The target is a 3-hydroxyacyl-ACP dehydratase from Flavobacteriaceae, an enzyme of bacterial fatty acid synthesis. The site addressed here combines loops, part of a helix and a stretch of β-strand, with nonpolar side chains lying among charged ones.

Target sequence, possibly a single domain of the protein: MKIPITNLADLKKLLPHREPMMMVDSLLDFSEGKATVGFTILKDNLFVANNEFSETGLIEHMAQAAALYTGYKNYADNLPAKEGFIASIKTVSIQHLPKVNAYLKTEVAIVYELMHLTTVKLSIFNGNFEIANAEMNLMLNVS

Starting minibinder, 81 residues: MTDEEAMEKFKKAYSKAPAKIDSKSKDILDLYVAMSDKLLKKIAEQYKDDKKKLKYIYFFFKYRAGDKFKKLLDEIEKLIK

In silico complex, binder last:
Amino acid sequence: MKIPITNLADLKKLLPHREPMMMVDSLLDFSEGKATVGFTILKDNLFVANNEFSETGLIEHMAQAAALYTGYKNYADNLPAKEGFIASIKTVSIQHLPKVNAYLKTEVAIVYELMHLTTVKLSIFNGNFEIANAEMNLMLNVS
Amino acid sequence: MTDEEAMEKFKKAYSKAPAKIDSKSKDILDLYVAMSDKLLKKIAEQYKDDKKKLKYIYFFFKYRAGDKFKKLLDEIEKLIK
Repeated sequence: MKIPITNLADLKKLLPHREPMMMVDSLLDFSEGKATVGFTILKDNLFVANNEFSETGLIEHMAQAAALYTGYKNYADNLPAKEGFIASIKTVSIQHLPKVNAYLKTEVAIVYELMHLTTVKLSIFNGNFEIANAEMNLMLNVS
Repeated sequence: MTDEEAMEKFKKAYSKAPAKIDSKSKDILDLYVAMSDKLLKKIAEQYKDDKKKLKYIYFFFKYRAGDKFKKLLDEIEKLIK
């Protein structure tokens, strides 16, 4: 599976999320501790209202971007899939709600990592402008 | 990964979530609850005849945070039936 990953079938191997609740559509770049995740906002998205993607949509997108980083890292390291992606939000700042057809690029960066706890920073860009950021805690459970 | 396997991974992940996740996680759930009427309207308009996707939407909300979505879940269940 080669980056960029834009194929839905390949994304479904990395994430448990399914239509119509998938809020990511590509893995554009990946390196140790970093990833870039793409997402085009379509008019039929459940979190779109009045031509805008909602705060809850942006937060779900960021959680799924973090999950995509983790899913690809396990795949790339030939590690067995670990059960569970748990997101809690430490901070969130939303500057602008993007409109339908906006193409988002979201930077994922690992801030802190212990065995079962990972803290990630997420920054959403529309073009060259950061429209939102967050810091989230992820917990991976051993099954 | 099959759709059934994906649903099971969701269930396992959320059922093991620590009860002491940051209070801002609760704020996010309150945002989802506040959007419930708009979400339900759109779900019914787009997916009333797609029971597979309705079931996935149902489990997506059911396993994120207990009973905060009870109203939304009850209405989706009516659409599935």

All structures and binding effects described here come from calculation, not experiment.

In the starting model, the binder's N-terminus and helix 1 lie against target Pro16, Arg18 and Glu83. Helix 2 crosses target Leu46, Phe47 and Thr56, while helix 3 meets target Pro20, Met21 and Glu60. Each candidate is made from, and compared with, the best design so far, called the incumbent. Residues belong to the binder unless assigned to the target.

## Candidate 1

Lys16→Gln changes a loop residue resting on target Asn141, and Lys53→Leu changes a helix 3 residue lying against target Glu19 and Pro20.

The pair is predicted to destabilize the complex and is dropped. No reliable binding arrangement emerges, so the cause is uncertain, although removing a positive charge beside target Glu19 may contribute.

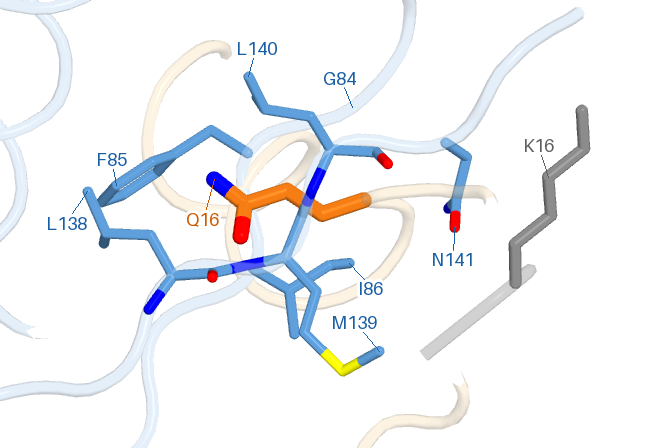
Lys16→Gln overlaid on the incumbent's pose, with the old side chain gray, the new one orange, and target residues including Phe85 and Asn141 blue. Only one of the repeated predictions is pictured each time, with dashes for its possible hydrogen bonds; only those that persist from model to model count as bonds in the text.

## Candidate 2

Thr2→Tyr enlarges a residue that grazes target Arg18. In helix 2, Met35→Val alters a contact with target Ser54 and Thr56, and Leu39→Tyr alters one with target Leu46 and Phe47.

The result is a predicted loss, and the binder cannot be placed with confidence. Valine may lack methionine's reach, or tyrosine may crowd the nonpolar patch.

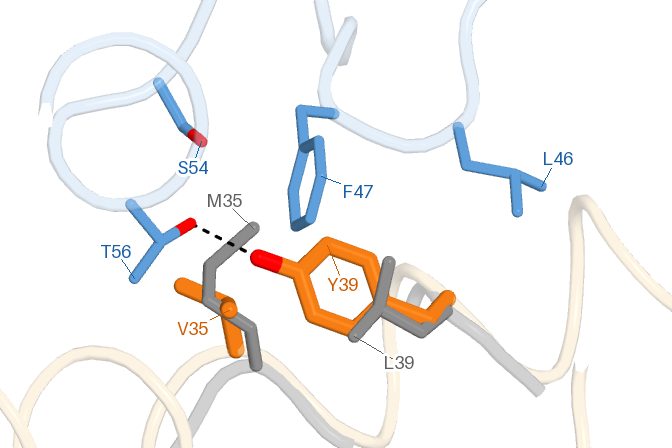
Leu39→Tyr and Met35→Val with target Leu46, Phe47, Ser54 and Thr56.

## Candidate 3

Met1→Phe replaces the first residue, whose backbone hydrogen-bonds to target Arg18. Ile57→Leu reshapes a helix 3 side chain touching target Pro20 and Leu46.

The mutations are predicted to be harmless but bring no advantage, so the incumbent stays. Phe1 keeps the backbone bond and reaches target Leu15, while Leu57 retains only target Pro20. Other packing lapses, including Ile43 against target Leu46, so gains and losses may cancel.

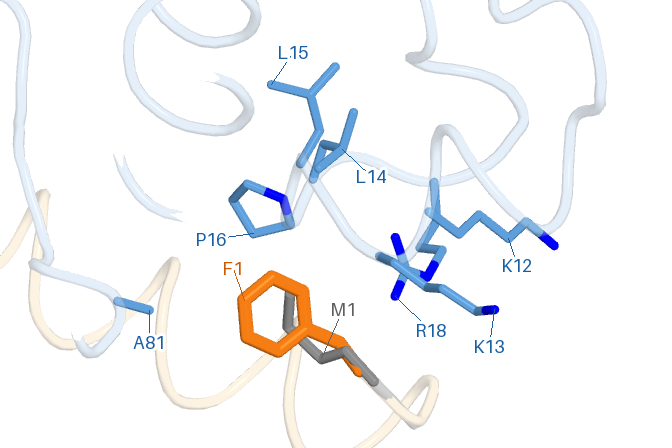
Met1→Phe near target Leu15, Pro16 and Arg18.

## Candidate 4

Lys16→Glu reverses the charge beside target Asn141. Tyr32→Arg replaces a helix 2 ring that sits against target Phe47 and Thr56 and hydrogen-bonds to target Glu60.

This combination is predicted to be harmful and yields no dependable pose. Arginine could in principle pair with the target's glutamate, but it may be a poor substitute for aromatic packing.

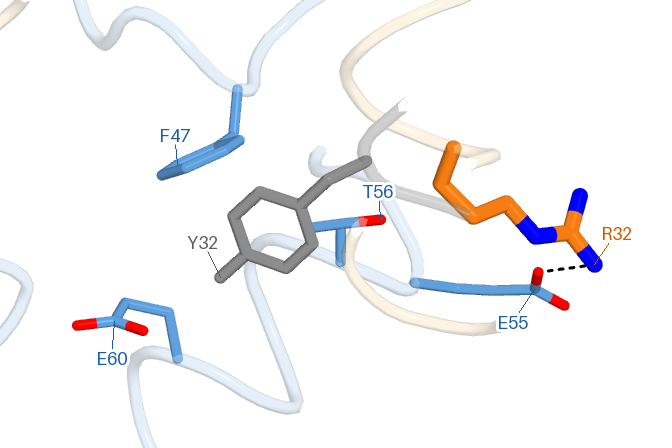
Tyr32→Arg with target Phe47, Glu55, Thr56 and Glu60.

## Candidate 5

Glu4→Asp shortens a helix 1 residue with no lasting target contact. Tyr32→Phe removes the hydroxyl from the ring that touches target Phe47 and Thr56 and hydrogen-bonds to target Glu60.

A large predicted gain makes this the incumbent, and both mutations carry forward. Phe32 keeps the packing without the hydrogen bond. Elsewhere, Met1 gains target Leu15 and Phe10 gains target Pro16, while Lys16 leaves target Asn141 and Lys24 leaves target Ile89. Perhaps the hydroxyl's bond did not repay the cost of removing it from water, but a contribution from Asp4 cannot be excluded.

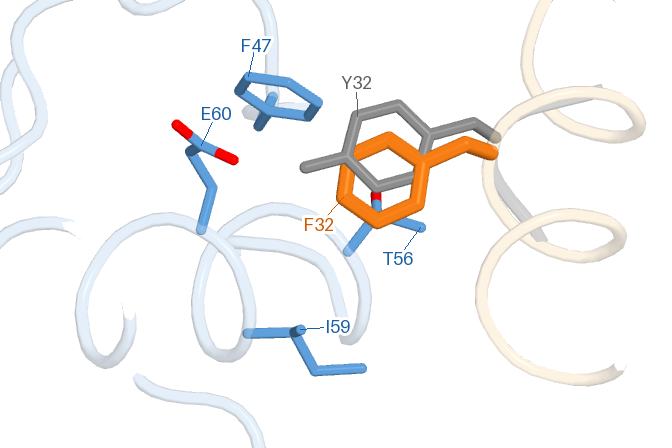
Tyr32→Phe among target Phe47, Thr56, Ile59 and Glu60.

## Candidate 6

Leu39→Ser and Tyr47→Ile both fall in helix 2. Leu39 covers target Leu46 and Phe47, and Tyr47 rests on target Pro20 and Leu46.

Together they are predicted to destabilize the complex greatly, leaving the binder's position unresolved. Both replacements are smaller and serine is polar, so they probably uncover the hydrophobic surface around target Leu46.

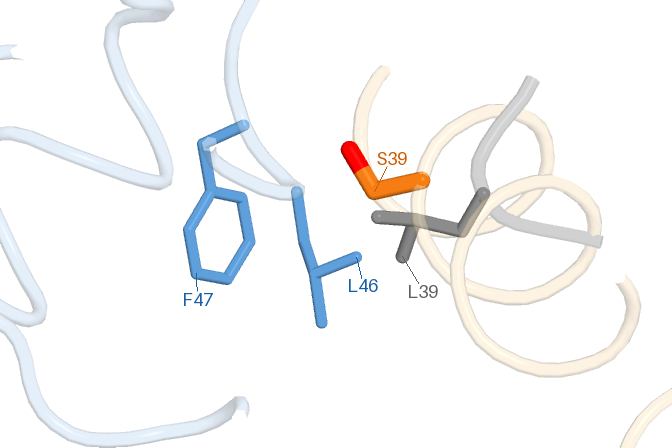
Leu39→Ser beside target Leu46 and Phe47.

## Candidate 7

Met1→Phe returns, now with Phe32→Leu. Met1 touches target Leu15 and Pro16 and bonds through its backbone to target Arg18, while Phe32 meets target Phe47 and Thr56.

The predicted loss is large, with no trustworthy model of the interface. Phe1 was tolerated in candidate 3, which casts suspicion on the missing ring at position 32, though the backgrounds differ.

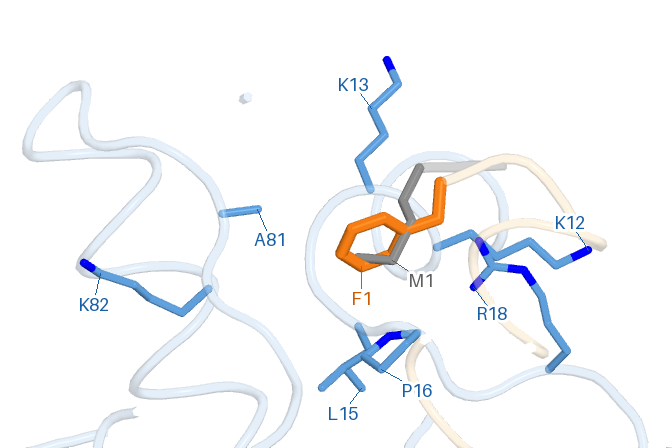
Met1→Phe with target Lys12, Leu15, Pro16 and Arg18.

## Candidate 8

Lys16→Tyr alters the loop residue that now leans on target Phe85. Lys53→Pro replaces the helix 3 contact with target Glu19 and Pro20.

These mutations are predicted to be very harmful, and no clear binding mode appears. Proline lacks a backbone amide hydrogen and may distort helix 3, while either lysine may be missed for its charge.

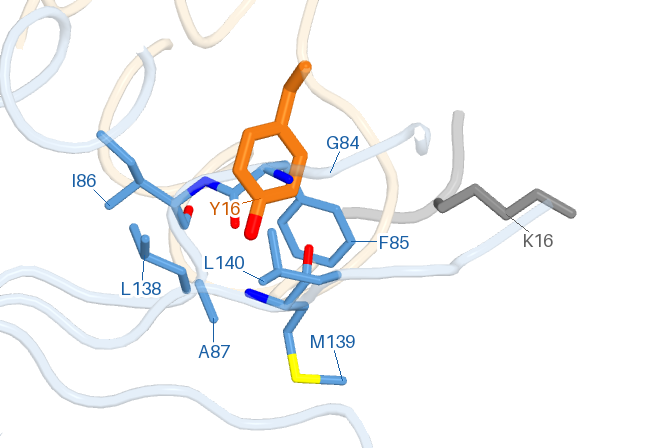
Lys16→Tyr overlaid on the incumbent's pose, near target Phe85 and Ile86.

## Candidate 9

Asp3→Glu lengthens the helix 1 partner in a salt bridge with target Arg18. Leu31→Ile changes a helix 2 residue that only brushes target Thr56.

Although both are conservative, they bring a large predicted loss and an uncertain pose. The incumbent's contacts do not readily explain so strong an effect.

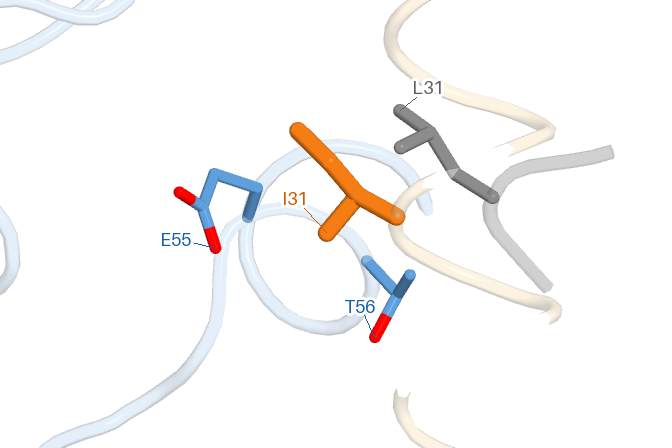
Leu31→Ile next to target Glu55 and Thr56.

## Candidate 10

Lys16→His and Phe32→His place imidazole rings where lysine meets target Phe85 and where phenylalanine meets target Phe47 and Thr56.

The candidate is predicted to destabilize the complex severely, and its contacts cannot be assigned reliably. Histidine is aromatic but smaller and more polar than phenylalanine, so it may suit target Phe47 poorly. The loop mutation could also contribute.

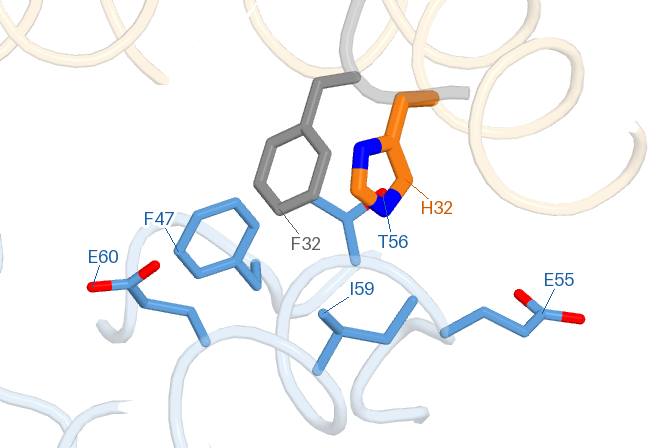
Phe32→His with target Phe47, Thr56, Ile59 and Glu60.

## Candidate 11

Ser25→Thr adds a methyl group to a loop residue hydrogen-bonded to the backbone of target Ile89. Phe60→Asn replaces a helix 3 ring lying against target Met21 and Glu60.

A large predicted loss follows, without a settled pose. A short polar amide probably cannot cover the target's methionine as the ring does, and threonine may also disturb the loop.

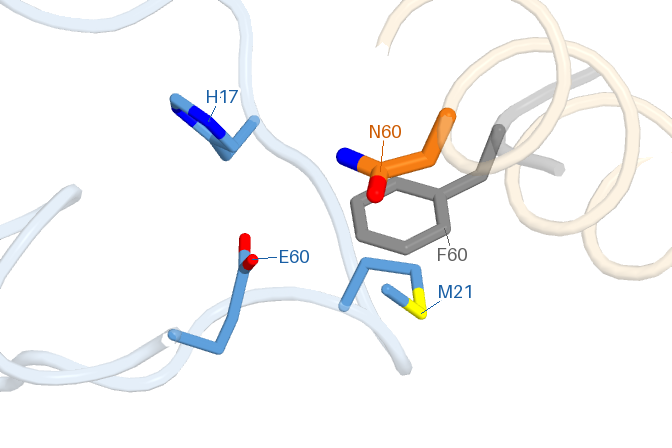
Phe60→Asn with target His17, Met21 and Glu60.

## Candidate 12

Ala44→Met adds bulk to helix 2, and Phe69→Ala removes bulk from helix 4. Neither original residue touches the target consistently.

The pair is predicted to stabilize the complex, and both mutations enter the new incumbent. Neither replacement makes a steady target contact either. However, Phe10 now reaches target Met21, and Tyr14 packs against and hydrogen-bonds to target His17, while Met1 and Asp3 lose their bonds to target Arg18. The effect is presumably indirect, perhaps through repacking of the binder's helices.

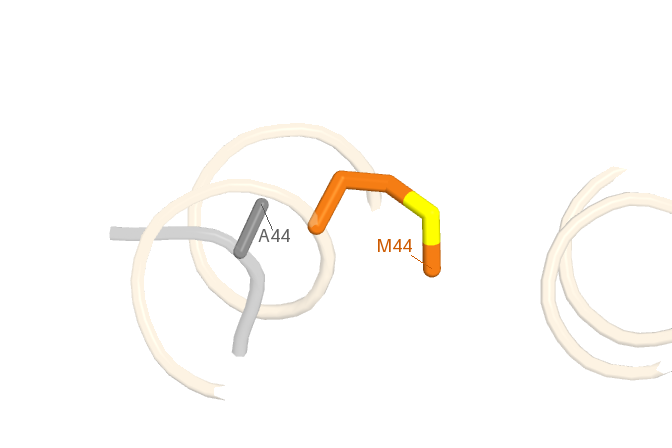
Ala44→Met, with no target residue near enough to be drawn.

## Candidate 13

Ser25→Asp in the loop and Leu29→Ala in helix 2 change residues that have no persistent target contact in this incumbent. Ile57→Leu changes a contact with target Pro20.

The set is predicted to be very harmful and is discarded. The binder shifts: Leu57 lies against target Leu46 and Phe47, and despite new contacts elsewhere, Met1, Ala6 and Lys9 all leave target Pro16. Loosening of this N-terminal region may explain the loss, but no single mutation can be blamed.

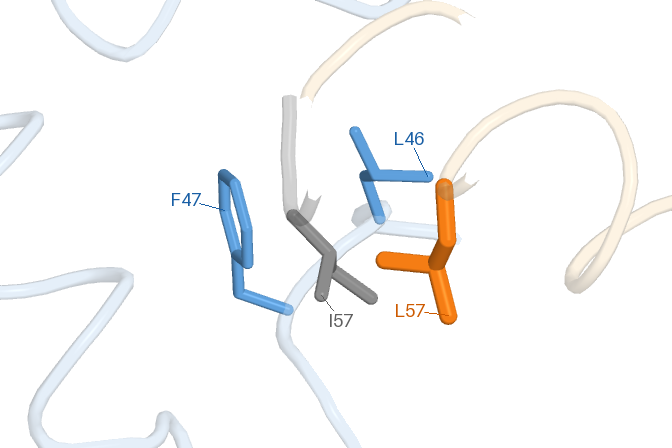
Ile57→Leu near target Leu46 and Phe47, with the incumbent overlaid on the new pose.

## Candidate 14

This candidate combines Ser25→Met, Leu31→Phe and Phe60→Val. Ser25 has no regular target partner, Leu31 skims target Glu55, Thr56 and Ile59, and Phe60 sits against target Met21, Phe47 and Glu60.

The outcome is a large predicted loss with no convincing placement. Valine is nonpolar but small, so position 60 may need size as well as hydrophobicity. Crowding by Phe31 is another possibility.

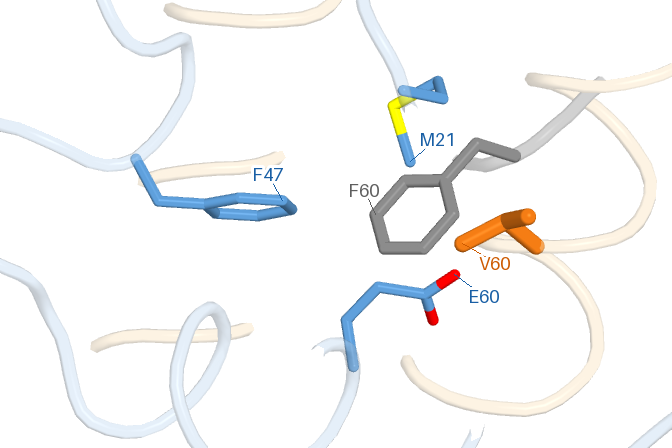
Phe60→Val with target Met21, Phe47 and Glu60.

## Candidate 15

The mutations are Ala6→Asn, Phe32→Asn and Lys42→Asn. Ala6 in helix 1 fits against target Pro16 and Arg18, and Phe32 now touches target Thr56 and Ile59. Lys42 in helix 2 hydrogen-bonds to the target backbone at Asn45, Leu46 and Val48.

They are predicted to destabilize the complex strongly. Asn6 loses steady contact, Asn32 lies against target Glu55 and Thr56, and Asn42 keeps the bonds to target Leu46 and Val48 but not Asn45. Met1 and Lys9 also leave target Pro16. Polar amides probably serve poorly where nonpolar side chains had packed.

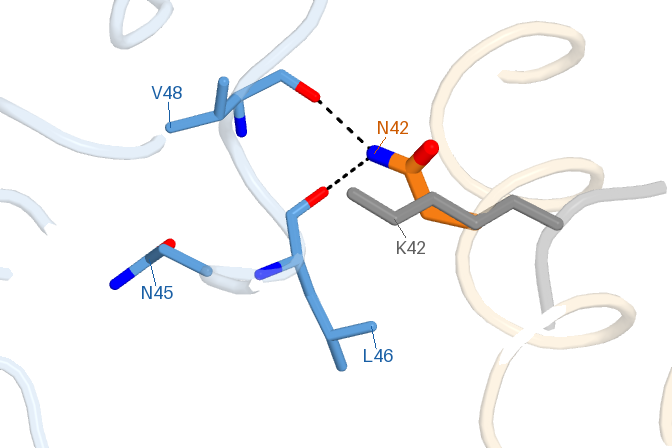
Lys42→Asn with target Asn45, Leu46 and Val48.

## Candidate 16

Tyr14→Thr removes a helix 1 ring that packs against and hydrogen-bonds to target His17 and Glu60. With it come Leu29→Ala, at a position without steady target contact, and Ile57→Leu, beside target Pro20.

The combination is predicted to be helpful, and all three mutations pass into the new incumbent. Thr14 and Ala29 make no lasting target contact, while Leu57 spans target Pro20 and Met21. Met1 gains backbone hydrogen bonds with target Lys12 and Arg18, and Asp3 forms a salt bridge with target Lys12. These may outweigh losses such as Phe10 against target Met21.

Candidate 13 shared Ala29 and Leu57 on the same background, so the difference lies in adding Thr14, omitting Asp25, or both.

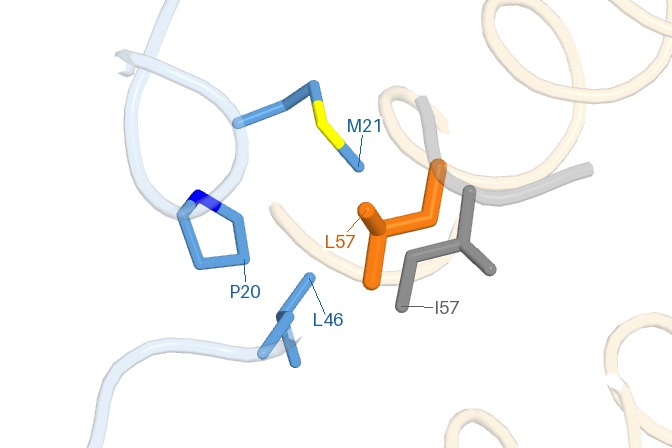
Ile57→Leu with target Pro20, Met21 and Leu46.

## Candidate 17

Phe60→Leu and Arg64→His lie a turn apart in helix 3. Phe60 contacts target Met21 and Glu60, and Arg64 forms a salt bridge with that same glutamate.

The predicted loss is large. The binder adopts a different pose, in which Leu60 only grazes target Phe47 and Glu60, and His64 scarcely reaches target Ile59 and Ile89. Histidine is short and mostly neutral, so the lost charge pair, the lost ring, or both may unseat the helix.

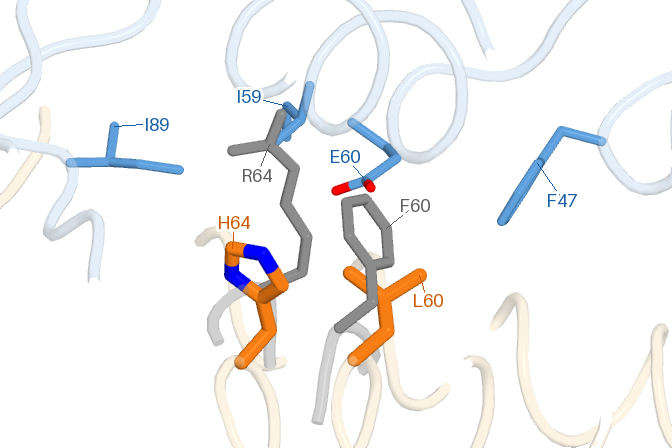
Phe60→Leu and Arg64→His near target Phe47, Ile59, Glu60 and Ile89, with the incumbent overlaid on the new pose.

## Candidate 18

In helix 1, Lys9→Arg alters a contact with target Pro16 and Glu83, and Phe10→Pro alters one with target Pro16 and His17. Lys53→Tyr changes the residue against target Glu19 and Pro20.

This set is predicted to be highly harmful, and the pose is indeterminate. Proline may disrupt helix 1, and the positive charge near target Glu19 is again removed, but these effects cannot be separated.

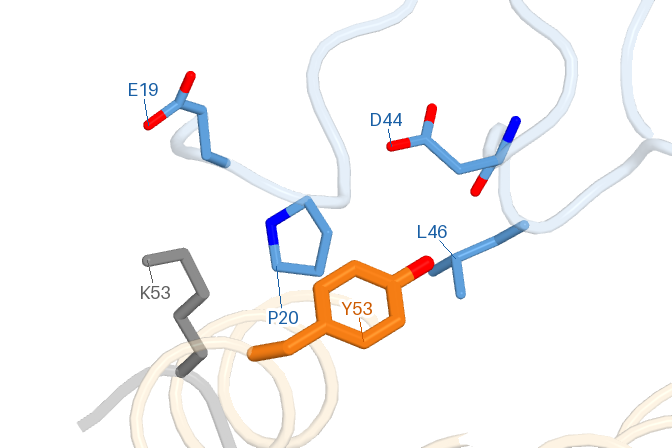
Lys53→Tyr overlaid on the incumbent's pose, with target Glu19, Pro20, Asp44 and Leu46.

## Candidate 19

Phe32→Leu replaces the ring against target Phe47 and Thr56. Tyr56→Phe removes the hydroxyl from a helix 3 residue resting on target Arg18.

The mutations are predicted to destabilize the complex greatly, so the incumbent stands. The binder shifts, and neither new residue holds a target contact. Lys16 and Ala19 leave target Phe85 and Ile86, and Lys20 loses its backbone hydrogen bond with target Ile89. As in candidate 7, leucine may fill the ring's place poorly, although it was never tested alone.

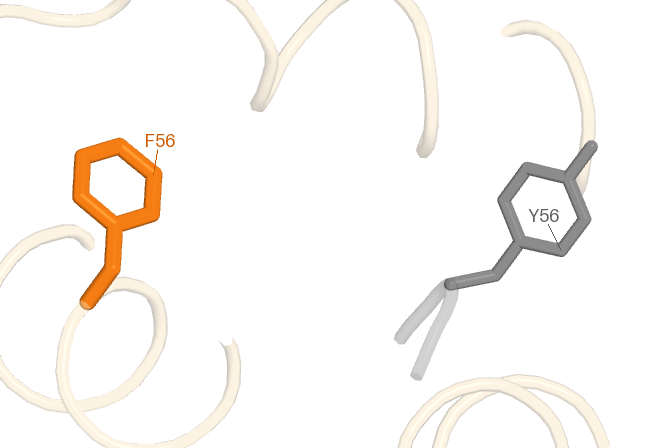
Tyr56→Phe with the incumbent overlaid on the new pose and no target residue near enough to be drawn.

## The final design

Candidate 16 is the best overall, with a confidently modelled interface and a large predicted gain over the start. It carries Glu4→Asp, Tyr14→Thr, Leu29→Ala, Tyr32→Phe, Ala44→Met, Ile57→Leu and Phe69→Ala.

Final sequence: MTDDEAMEKFKKATSKAPAKIDSKSKDIADLFVAMSDKLLKKIMEQYKDDKKKLKYLYFFFKYRAGDKAKKLLDEIEKLIK

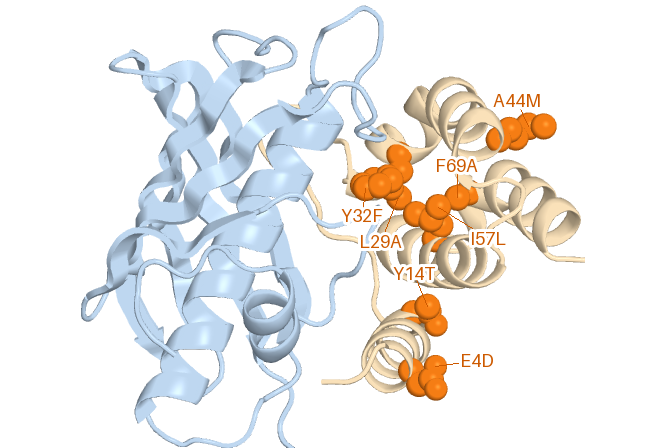
The whole final complex, with the target pale blue, the binder pale orange, and side chains that differ from the start as orange spheres.

## What this target wants from a binder

The predictions favor a broad nonpolar face over target Pro20, Met21, Leu46, Phe47 and Thr56. Helix 2 supplies Phe32, Met35, Leu39 and Tyr47, and helix 3 supplies Leu57, Phe60 and Phe61. Phenylalanine appears best suited to positions 32 and 60, since every candidate that replaced it at either position gave a large predicted loss.

Around this face, the models favor long polar side chains: Arg64 to pair with target Glu60, Lys42 and Gln46 to hydrogen-bond to the target's loop backbone between Lys43 and Val48, and Lys53 beside target Glu19. Near the N-terminus, acidic Asp3 pairs with target Lys12 and Arg18, while Met1, small Ala6 and aromatic Phe10 cover target Pro16. Tyr56 rests on target Arg18, and the backbones of Lys20 and Asp22 bond to the target strand at Ile89.

The predictions disfavor proline in the contacting helices, smaller or more polar residues on the nonpolar face, and removal of positive charges near the target's glutamates. Because mutations always came in groups, these preferences are inferences. The combinations with predicted gains all kept the central face hydrophobic while also changing positions outside it.